Client: The target is a Fido domain-containing protein from Megasphaera cerevisiae: MNTNKQIIQLLYEDVIGCHEELEKSFGDNNKGVRDSGLIESAIYAPFSGFGDHDFYPSVIEKAACLFYGLNKNHGFVDGNKRTALHCTSIFLFINDLEINATQDELVEISTGIADSKQSKETDCEMLITWFEAHIVNINT

The starting design is a 64-residue minibinder: MSKADEELIERLASELLEWAFMLKPLDDDDDDDDDDFNDEELDAIFRRFRRFFARIFRRFRRRR

Folding the sequences together gives this model.
Amino acid sequence: MNTNKQIIQLLYEDVIGCHEELEKSFGDNNKGVRDSGLIESAIYAPFSGFGDHDFYPSVIEKAACLFYGLNKNHGFVDGNKRTALHCTSIFLFINDLEINATQDELVEISTGIADSKQSKETDCEMLITWFEAHIVNINT
Amino acid sequence: MSKADEELIERLASELLEWAFMLKPLDDDDDDDDDDFNDEELDAIFRRFRRFFARIFRRFRRRR
């Protein structure tokens, strides 16, 4: 029976759990969620579409959208950059992909999106291009 | 879970932890005097990440 969606979505509780693990590990302050609606928006936007058209049809395109929303929407009080990178990496991993980039490249893309004054469409297109250049199959 | 899967999870958890350390001082609250963990503390942090990541992986386990 072939009803699989083929692209596995992270759940809200997975993203919240990821942020909580990062807070426990690096901070003695539990600052938590600023706006849960913005977090939900970031999680569901990658799977959005119009009619039968998927706006982000590939795993890589969905990862770019997820990274953008978690980083840029500022749904957490603190840790939005590291939560965005961590959750996007987990999303890629459960879909058999991983990020292959230097630490300097990761800093540049994370801070670049956070500080960007460009439109979401422009930033997401740049992110898709960036991820296409820096994602590999886990089994290679 | 196979030995290959466990090794993969351990590598990815280690990599993600390194990236979290890298971004911590750049995040929204940049009080960045907190990066001096001893080996025992680092090991405990790594084990917590590994367990969390493995739990997610098992829930989304794939057939081969």

What does the site look like?

Consultant: It is mostly helical. The binder's first helix lies along target F93, H86, F26 and V107, its acidic loop meets target D78 to R82, and its second helix crosses target E21, I90 and D14. Every structure and binding outcome discussed here is computed rather than measured. Each mutant is built on and compared with the best design so far, the incumbent.

Client: Binder A4, in the first helix, has no steady target contact. What is the binding consequence of A4R?

Consultant: Enhanced binding is predicted, so this mutant becomes the incumbent. R4 rests against target T140, probably because arginine spans a gap that alanine cannot.

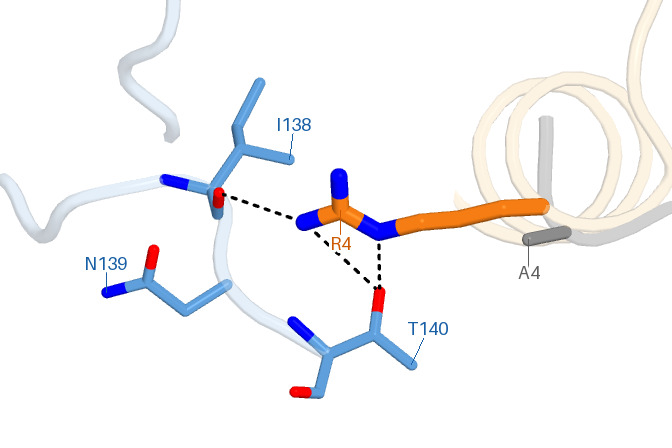
A4R near target I138, N139 and T140, with the old side chain gray, the new one orange and target residues blue. Here and below, any dashes link polar atoms that lie close in one sampled model; only those that persist from model to model count as bonds in the text.

Client: In the binder's loop, D27 hydrogen-bonds to the backbone of target N80, K81 and R82 and forms a salt bridge with R82. Does D27P weaken binding?

Consultant: Yes, in the prediction it does, and D27 stays. Proline makes no lasting target contact, and binder L23 and K24 lose their packing against target K81 and R82, respectively. The carboxylate likely anchors the loop, whereas proline has neither its charge nor its hydrogen-bond acceptors.

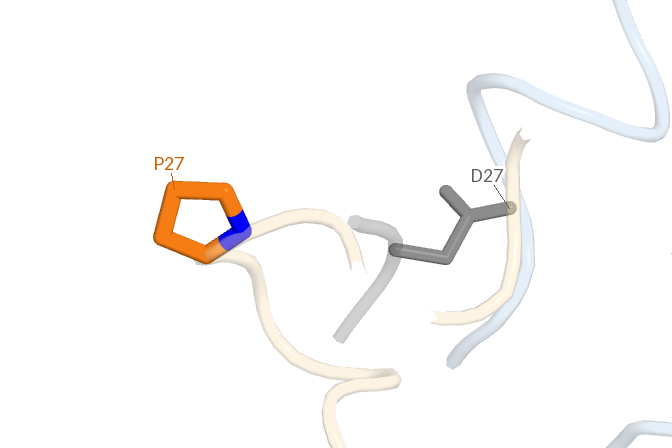
D27P, with the old binder laid onto the new pose and no target residue close enough to draw.

Client: Binder L8, in the first helix, sits against target F93 and I138. Tighter or looser binding after L8Y?

Consultant: Looser, as modelled, so the incumbent stands. Tyrosine keeps both partners, but contacts disappear elsewhere, including binder F53 with target F93. The larger ring may disturb how the helices settle.

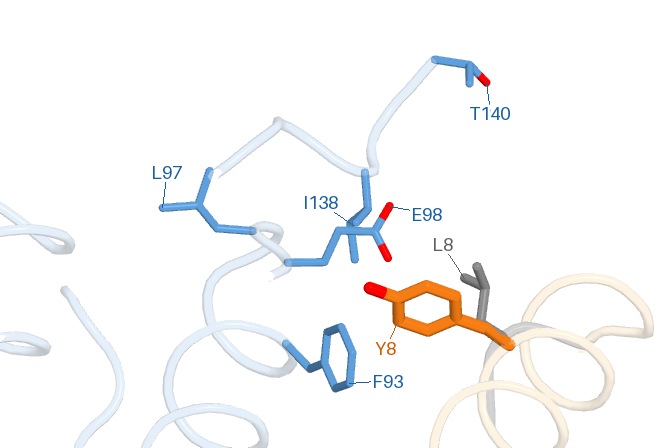
L8Y beside target F93, E98 and I138.

Client: Binder L16, in the first helix, touches target H86 and I90, while F49, in the second, touches target E21, L22, S25 and H86. Is it correct that L16N with F49L outperforms the incumbent?

Consultant: No, it is predicted to underperform and is dropped. N16 hydrogen-bonds to target H86 and S89 but leaves I90, and L49 has no stable partner. Lost hydrophobic packing is a plausible cause, though neither mutation can be blamed individually.

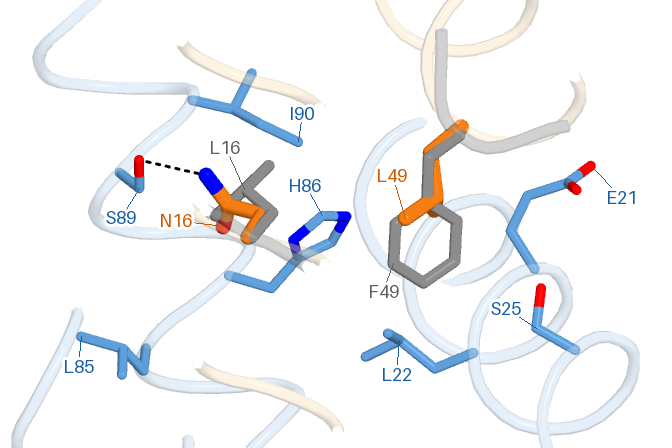
L16N and F49L among target E21, L22, S25, H86, S89 and I90.

Client: Binder R48, in the second helix, lies against target E21 and hydrogen-bonds to target S25. Would you expect R48I to loosen the binder's hold?

Consultant: Yes, the modelled hold loosens, so R48 remains. Isoleucine only grazes those two residues. A short, nonpolar side chain seems poorly suited to this polar patch.

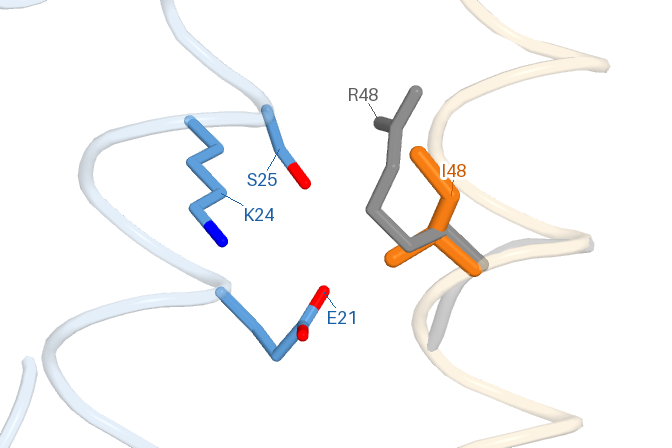
R48I near target E21, K24 and S25.

Client: In the first helix, L8F with L16I replaces the leucine on target F93 and I138 and the one on target H86 and I90. How would you summarise the effect?

Consultant: Greatly reduced binding is predicted, and the pair is discarded. F8 touches target F93 and E98, while I16 retains only target H86. Binder L12, M22 and L23 each lose a contact as E18 and W19 gain some, suggesting that the helix sits differently. This mutant alone cannot show which mutation is responsible.

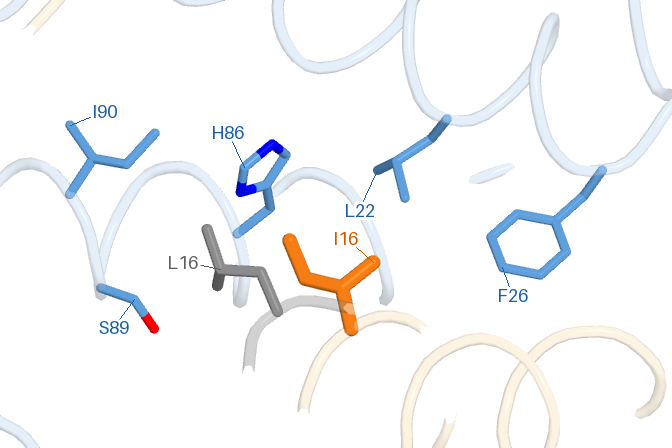
L16I surrounded by target L22, F26, H86, S89 and I90.

Client: Also in the first helix, binder L12 contacts target F93, and binder A20 contacts target F26. Does L12K with A20G weaken binding?

Consultant: No, predicted binding looks about the same, and the incumbent is retained. K12 still lies against target F93 and adds a hydrogen bond to S89, while G20 just brushes target F26 and H86. Lysine's hydrocarbon stem may stand in for leucine, or a gain and a loss may cancel.

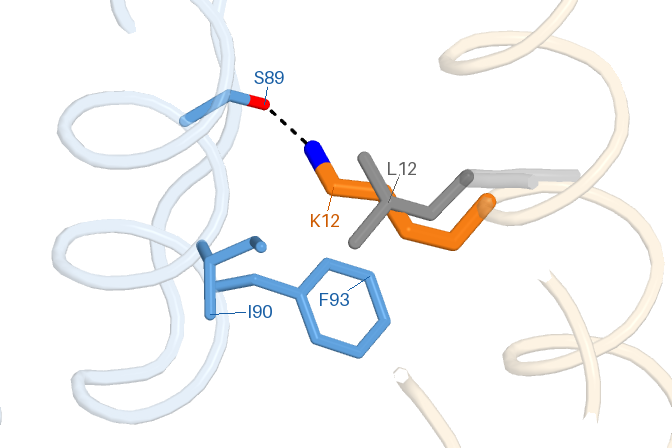
L12K beside target S89, I90 and F93.

Client: Binder R11, in the first helix, forms a salt bridge with target E98. The binder's loop residue D28 hydrogen-bonds to target H74 and, through its backbone, to the similarly charged target D78. Tighter or looser after R11S with D28Y?

Consultant: Looser, by the prediction, so neither is kept. S11 has no steady contact, and Y28 leans on target D78 without either hydrogen bond. Losing those polar links probably outweighs any relief of charge repulsion, but each mutation's share is unknown.

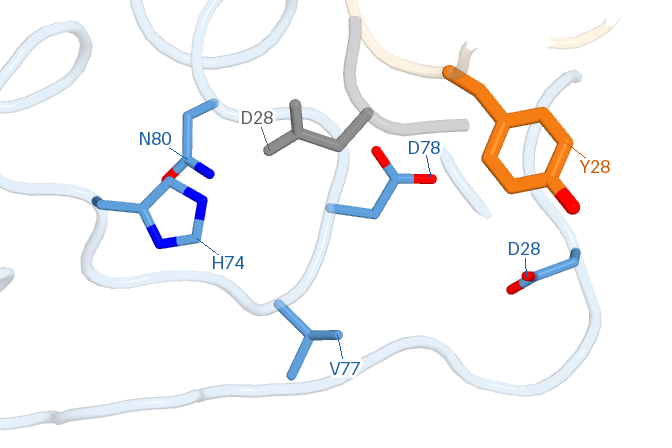
Binder mutation D28Y near target H74, V77, D78 and N80.

Client: Back to binder R48, which meets target E21 and S25. Is it fair to say that R48F outperforms the incumbent?

Consultant: No, it underperforms by a wide computed margin and is set aside. The ring contacts target C18 and E21, but the hydrogen bond to S25 is gone, as are several contacts around the binder's loop. Both nonpolar replacements fare worse, which suggests that arginine's charge or hydrogen bonding matters here.

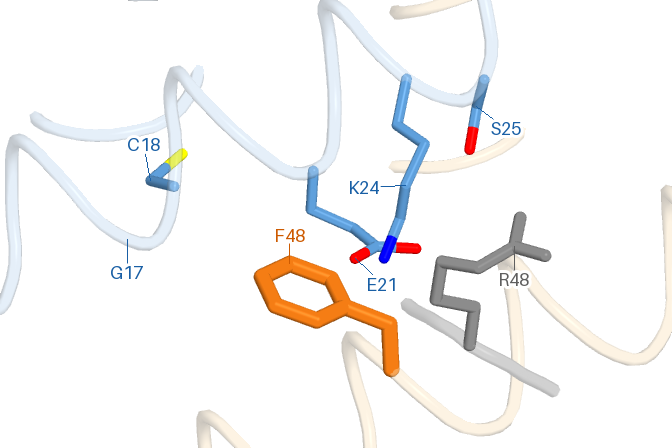
R48F beside target C18, E21, K24 and S25.

Client: What is the consequence of L8F alone, replacing the binder leucine against target F93 and I138?

Consultant: Greatly reduced binding is predicted, so L8 stays. F8 keeps both partners and adds target E98, so the contacts do not explain the drop. With tyrosine also unfavorable, aromatic rings may simply fit poorly here. L8F could account for the earlier result with L16I, leaving that mutation's own effect unresolved.

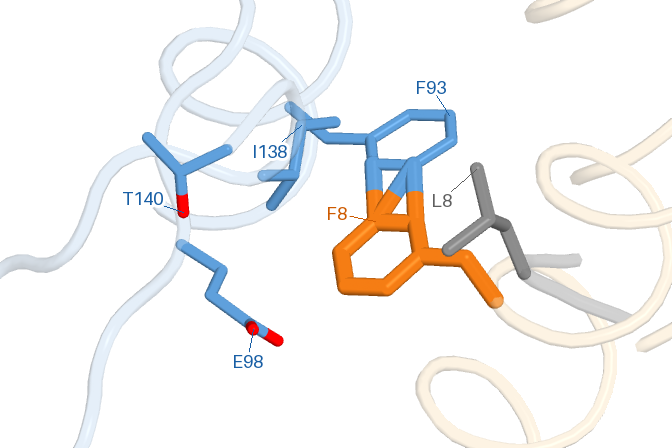
L8F near target F93, E98, I138 and T140.

Client: Binder F21, in the first helix, rests on target F26. Does F21L weaken binding?

Consultant: No, it is predicted to strengthen it, and F21L joins A4R in the incumbent. Leucine keeps the contact with target F26. Elsewhere, binder L12 gains target I90 and binder F49 loses target S25. The smaller side chain may let the helix settle more comfortably, though the contacts offer no clear explanation.

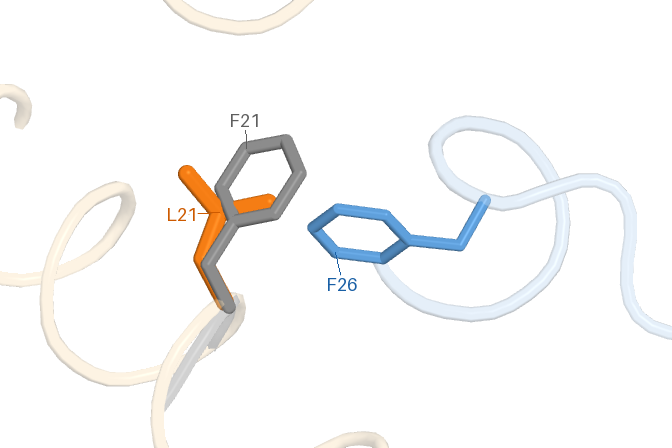
F21L next to target F26.

Client: In the second helix, binder F53 touches target I90 and F93, and binder F60 touches target I8 and I94. Tighter or looser after F53V with F60H?

Consultant: Tighter, as modelled, and both mutations enter the incumbent. V53 keeps only target F93. H60 retains target I8 and I94, adds L11 and hydrogen-bonds to D14, while binder I9 gains target F93. Histidine plausibly suits a spot where hydrophobic and acidic residues meet, but the credit belongs to the pair.

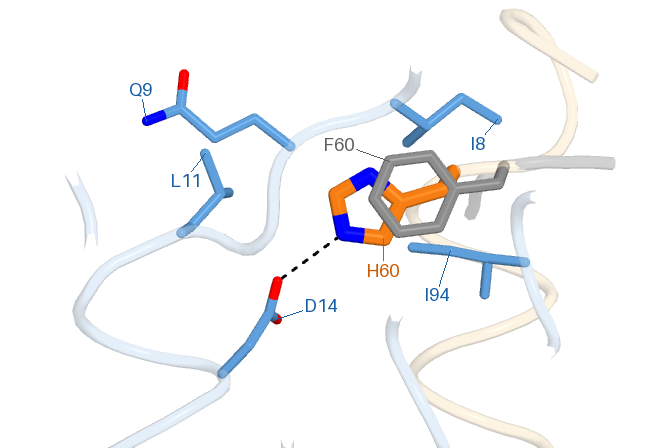
F60H among target I8, L11, D14 and I94.

Client: Binder L16 nestles against target H86 and I90, and its backbone hydrogen-bonds to H86. Is it correct that L16Y outperforms the incumbent?

Consultant: No, its predicted binding is far poorer, so leucine remains. Tyrosine touches target L22 and H86 but loses I90 and the hydrogen bond, and binder V53 comes off target F93. Every replacement tried at this position loses I90, so leucine's shape probably matters for reaching it.

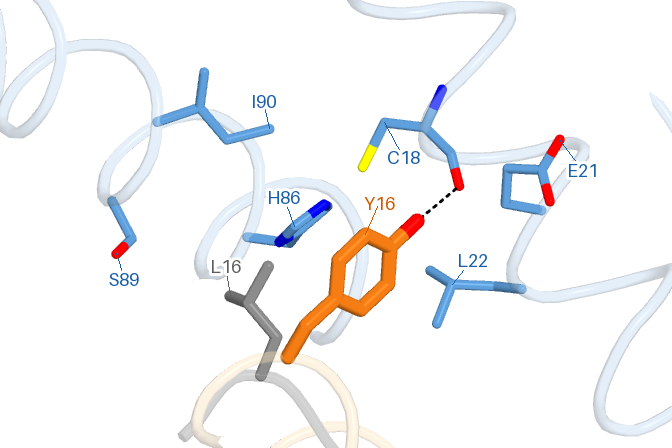
L16Y near target L22, H86, S89 and I90.

Client: Binder R55, in the second helix, makes a salt bridge with target E21. Would you expect R55N to loosen the hold?

Consultant: No, the expected hold is essentially unchanged, and the incumbent stands. N55 has no steady target contact, but binder R59 gains a salt bridge with target E13. That may compensate, or the original bridge may contribute little.

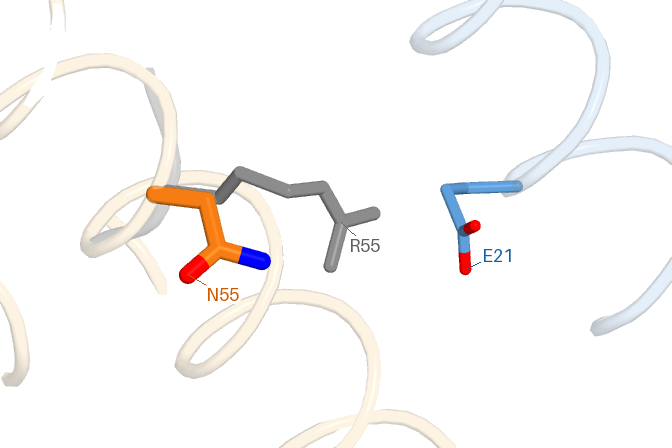
R55N near target E21.

Client: Binder R47 and R61, both in the second helix, have no consistent target partners. Can you sum up the effect of R47E with R61I?

Consultant: Predicted binding is about unaltered, so neither is adopted. E47 still makes no steady contact, I61 reaches target I94, and binder R59 pairs with target E13. These additions may be too peripheral to matter.

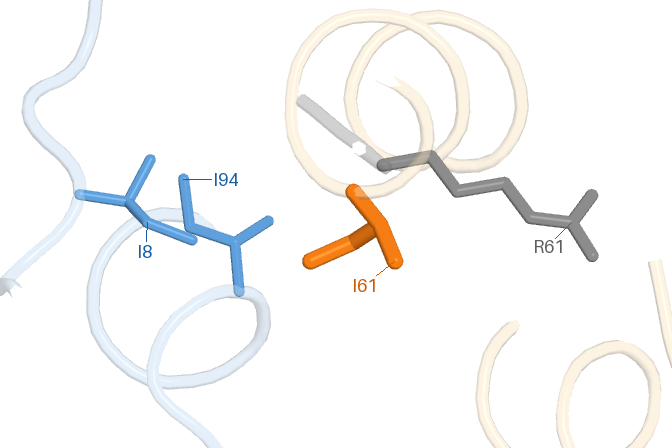
R61I beside target I8 and I94.

Client: Binder E10, in the first helix, also lacks a steady target contact. Does E10A weaken binding?

Consultant: No, computed binding looks unaffected, and the incumbent keeps E10. Alanine does not engage the target either, which likely explains the tolerance, although a few contacts lapse elsewhere.

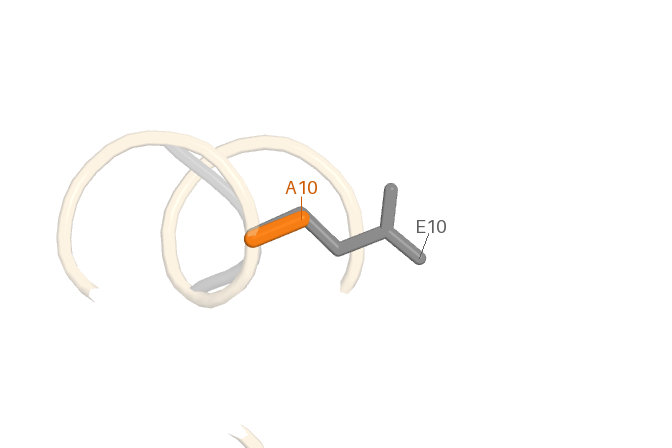
E10A, with no target residue close enough to draw.

Client: In the second helix, binder I56 touches target D14 and I90, and binder R59 forms a salt bridge with D14. Tighter or looser after I56V with R59K?

Consultant: Neither, really, in the prediction, so the pair is not carried forward. V56 keeps both partners, and K59 forms salt bridges with target E13 and D14. Preserving a branched hydrophobic side chain and a positive charge appears sufficient.

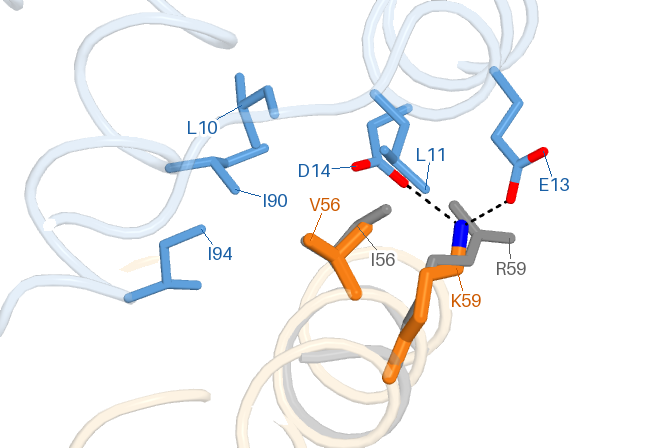
I56V and R59K near target E13, D14, I90 and I94.

Client: Which design comes out best overall?

Consultant: The one carrying A4R, F21L, F53V and F60H. It is predicted to bind far better than the starting design, and its interface is modelled with confidence.

Its sequence is: MSKRDEELIERLASELLEWALMLKPLDDDDDDDDDDFNDEELDAIFRRFRRFVARIFRRHRRRR

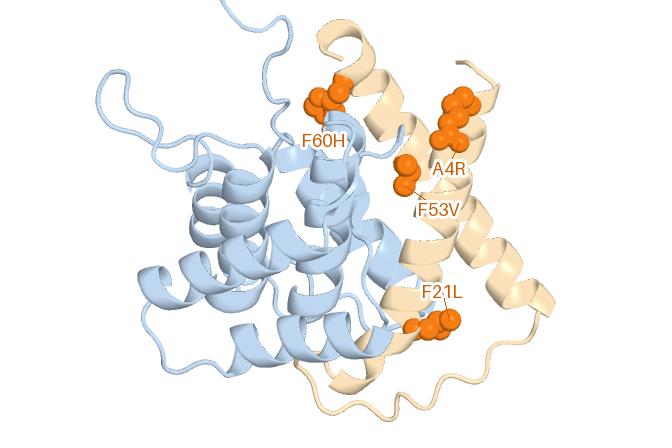
The whole final complex, with the target pale blue, the binder pale orange and the side chains that differ from the start as orange spheres.

Client: So what does this target want from a binder?

Consultant: The predictions favor a closely fitted hydrophobic face with polar anchors around it. On the binder's first helix, that means leucine at 8 for target F93 and I138, at 16 for target H86 and I90, and at 21 for target F26, plus arginine at 4 to reach the target's C-terminal end. Binder W19, L23, F49 and F52 also pack broadly, though none is tested alone.

In the binder's loop, they favor aspartate at 27 against the backbone of target N80 to R82. On the second helix, they favor arginine at 48 beside target E21 and S25, and valine at 53 together with histidine at 60. Binder R11 and D28 look worth keeping, on joint evidence only, while positions 10 and 55 appear tolerant.

The predictions argue against aromatic rings at binder position 8, tyrosine at 16, proline at 27 and nonpolar residues at 48. Even on this target's hydrophobic patches, fit seems to count for more than bulk.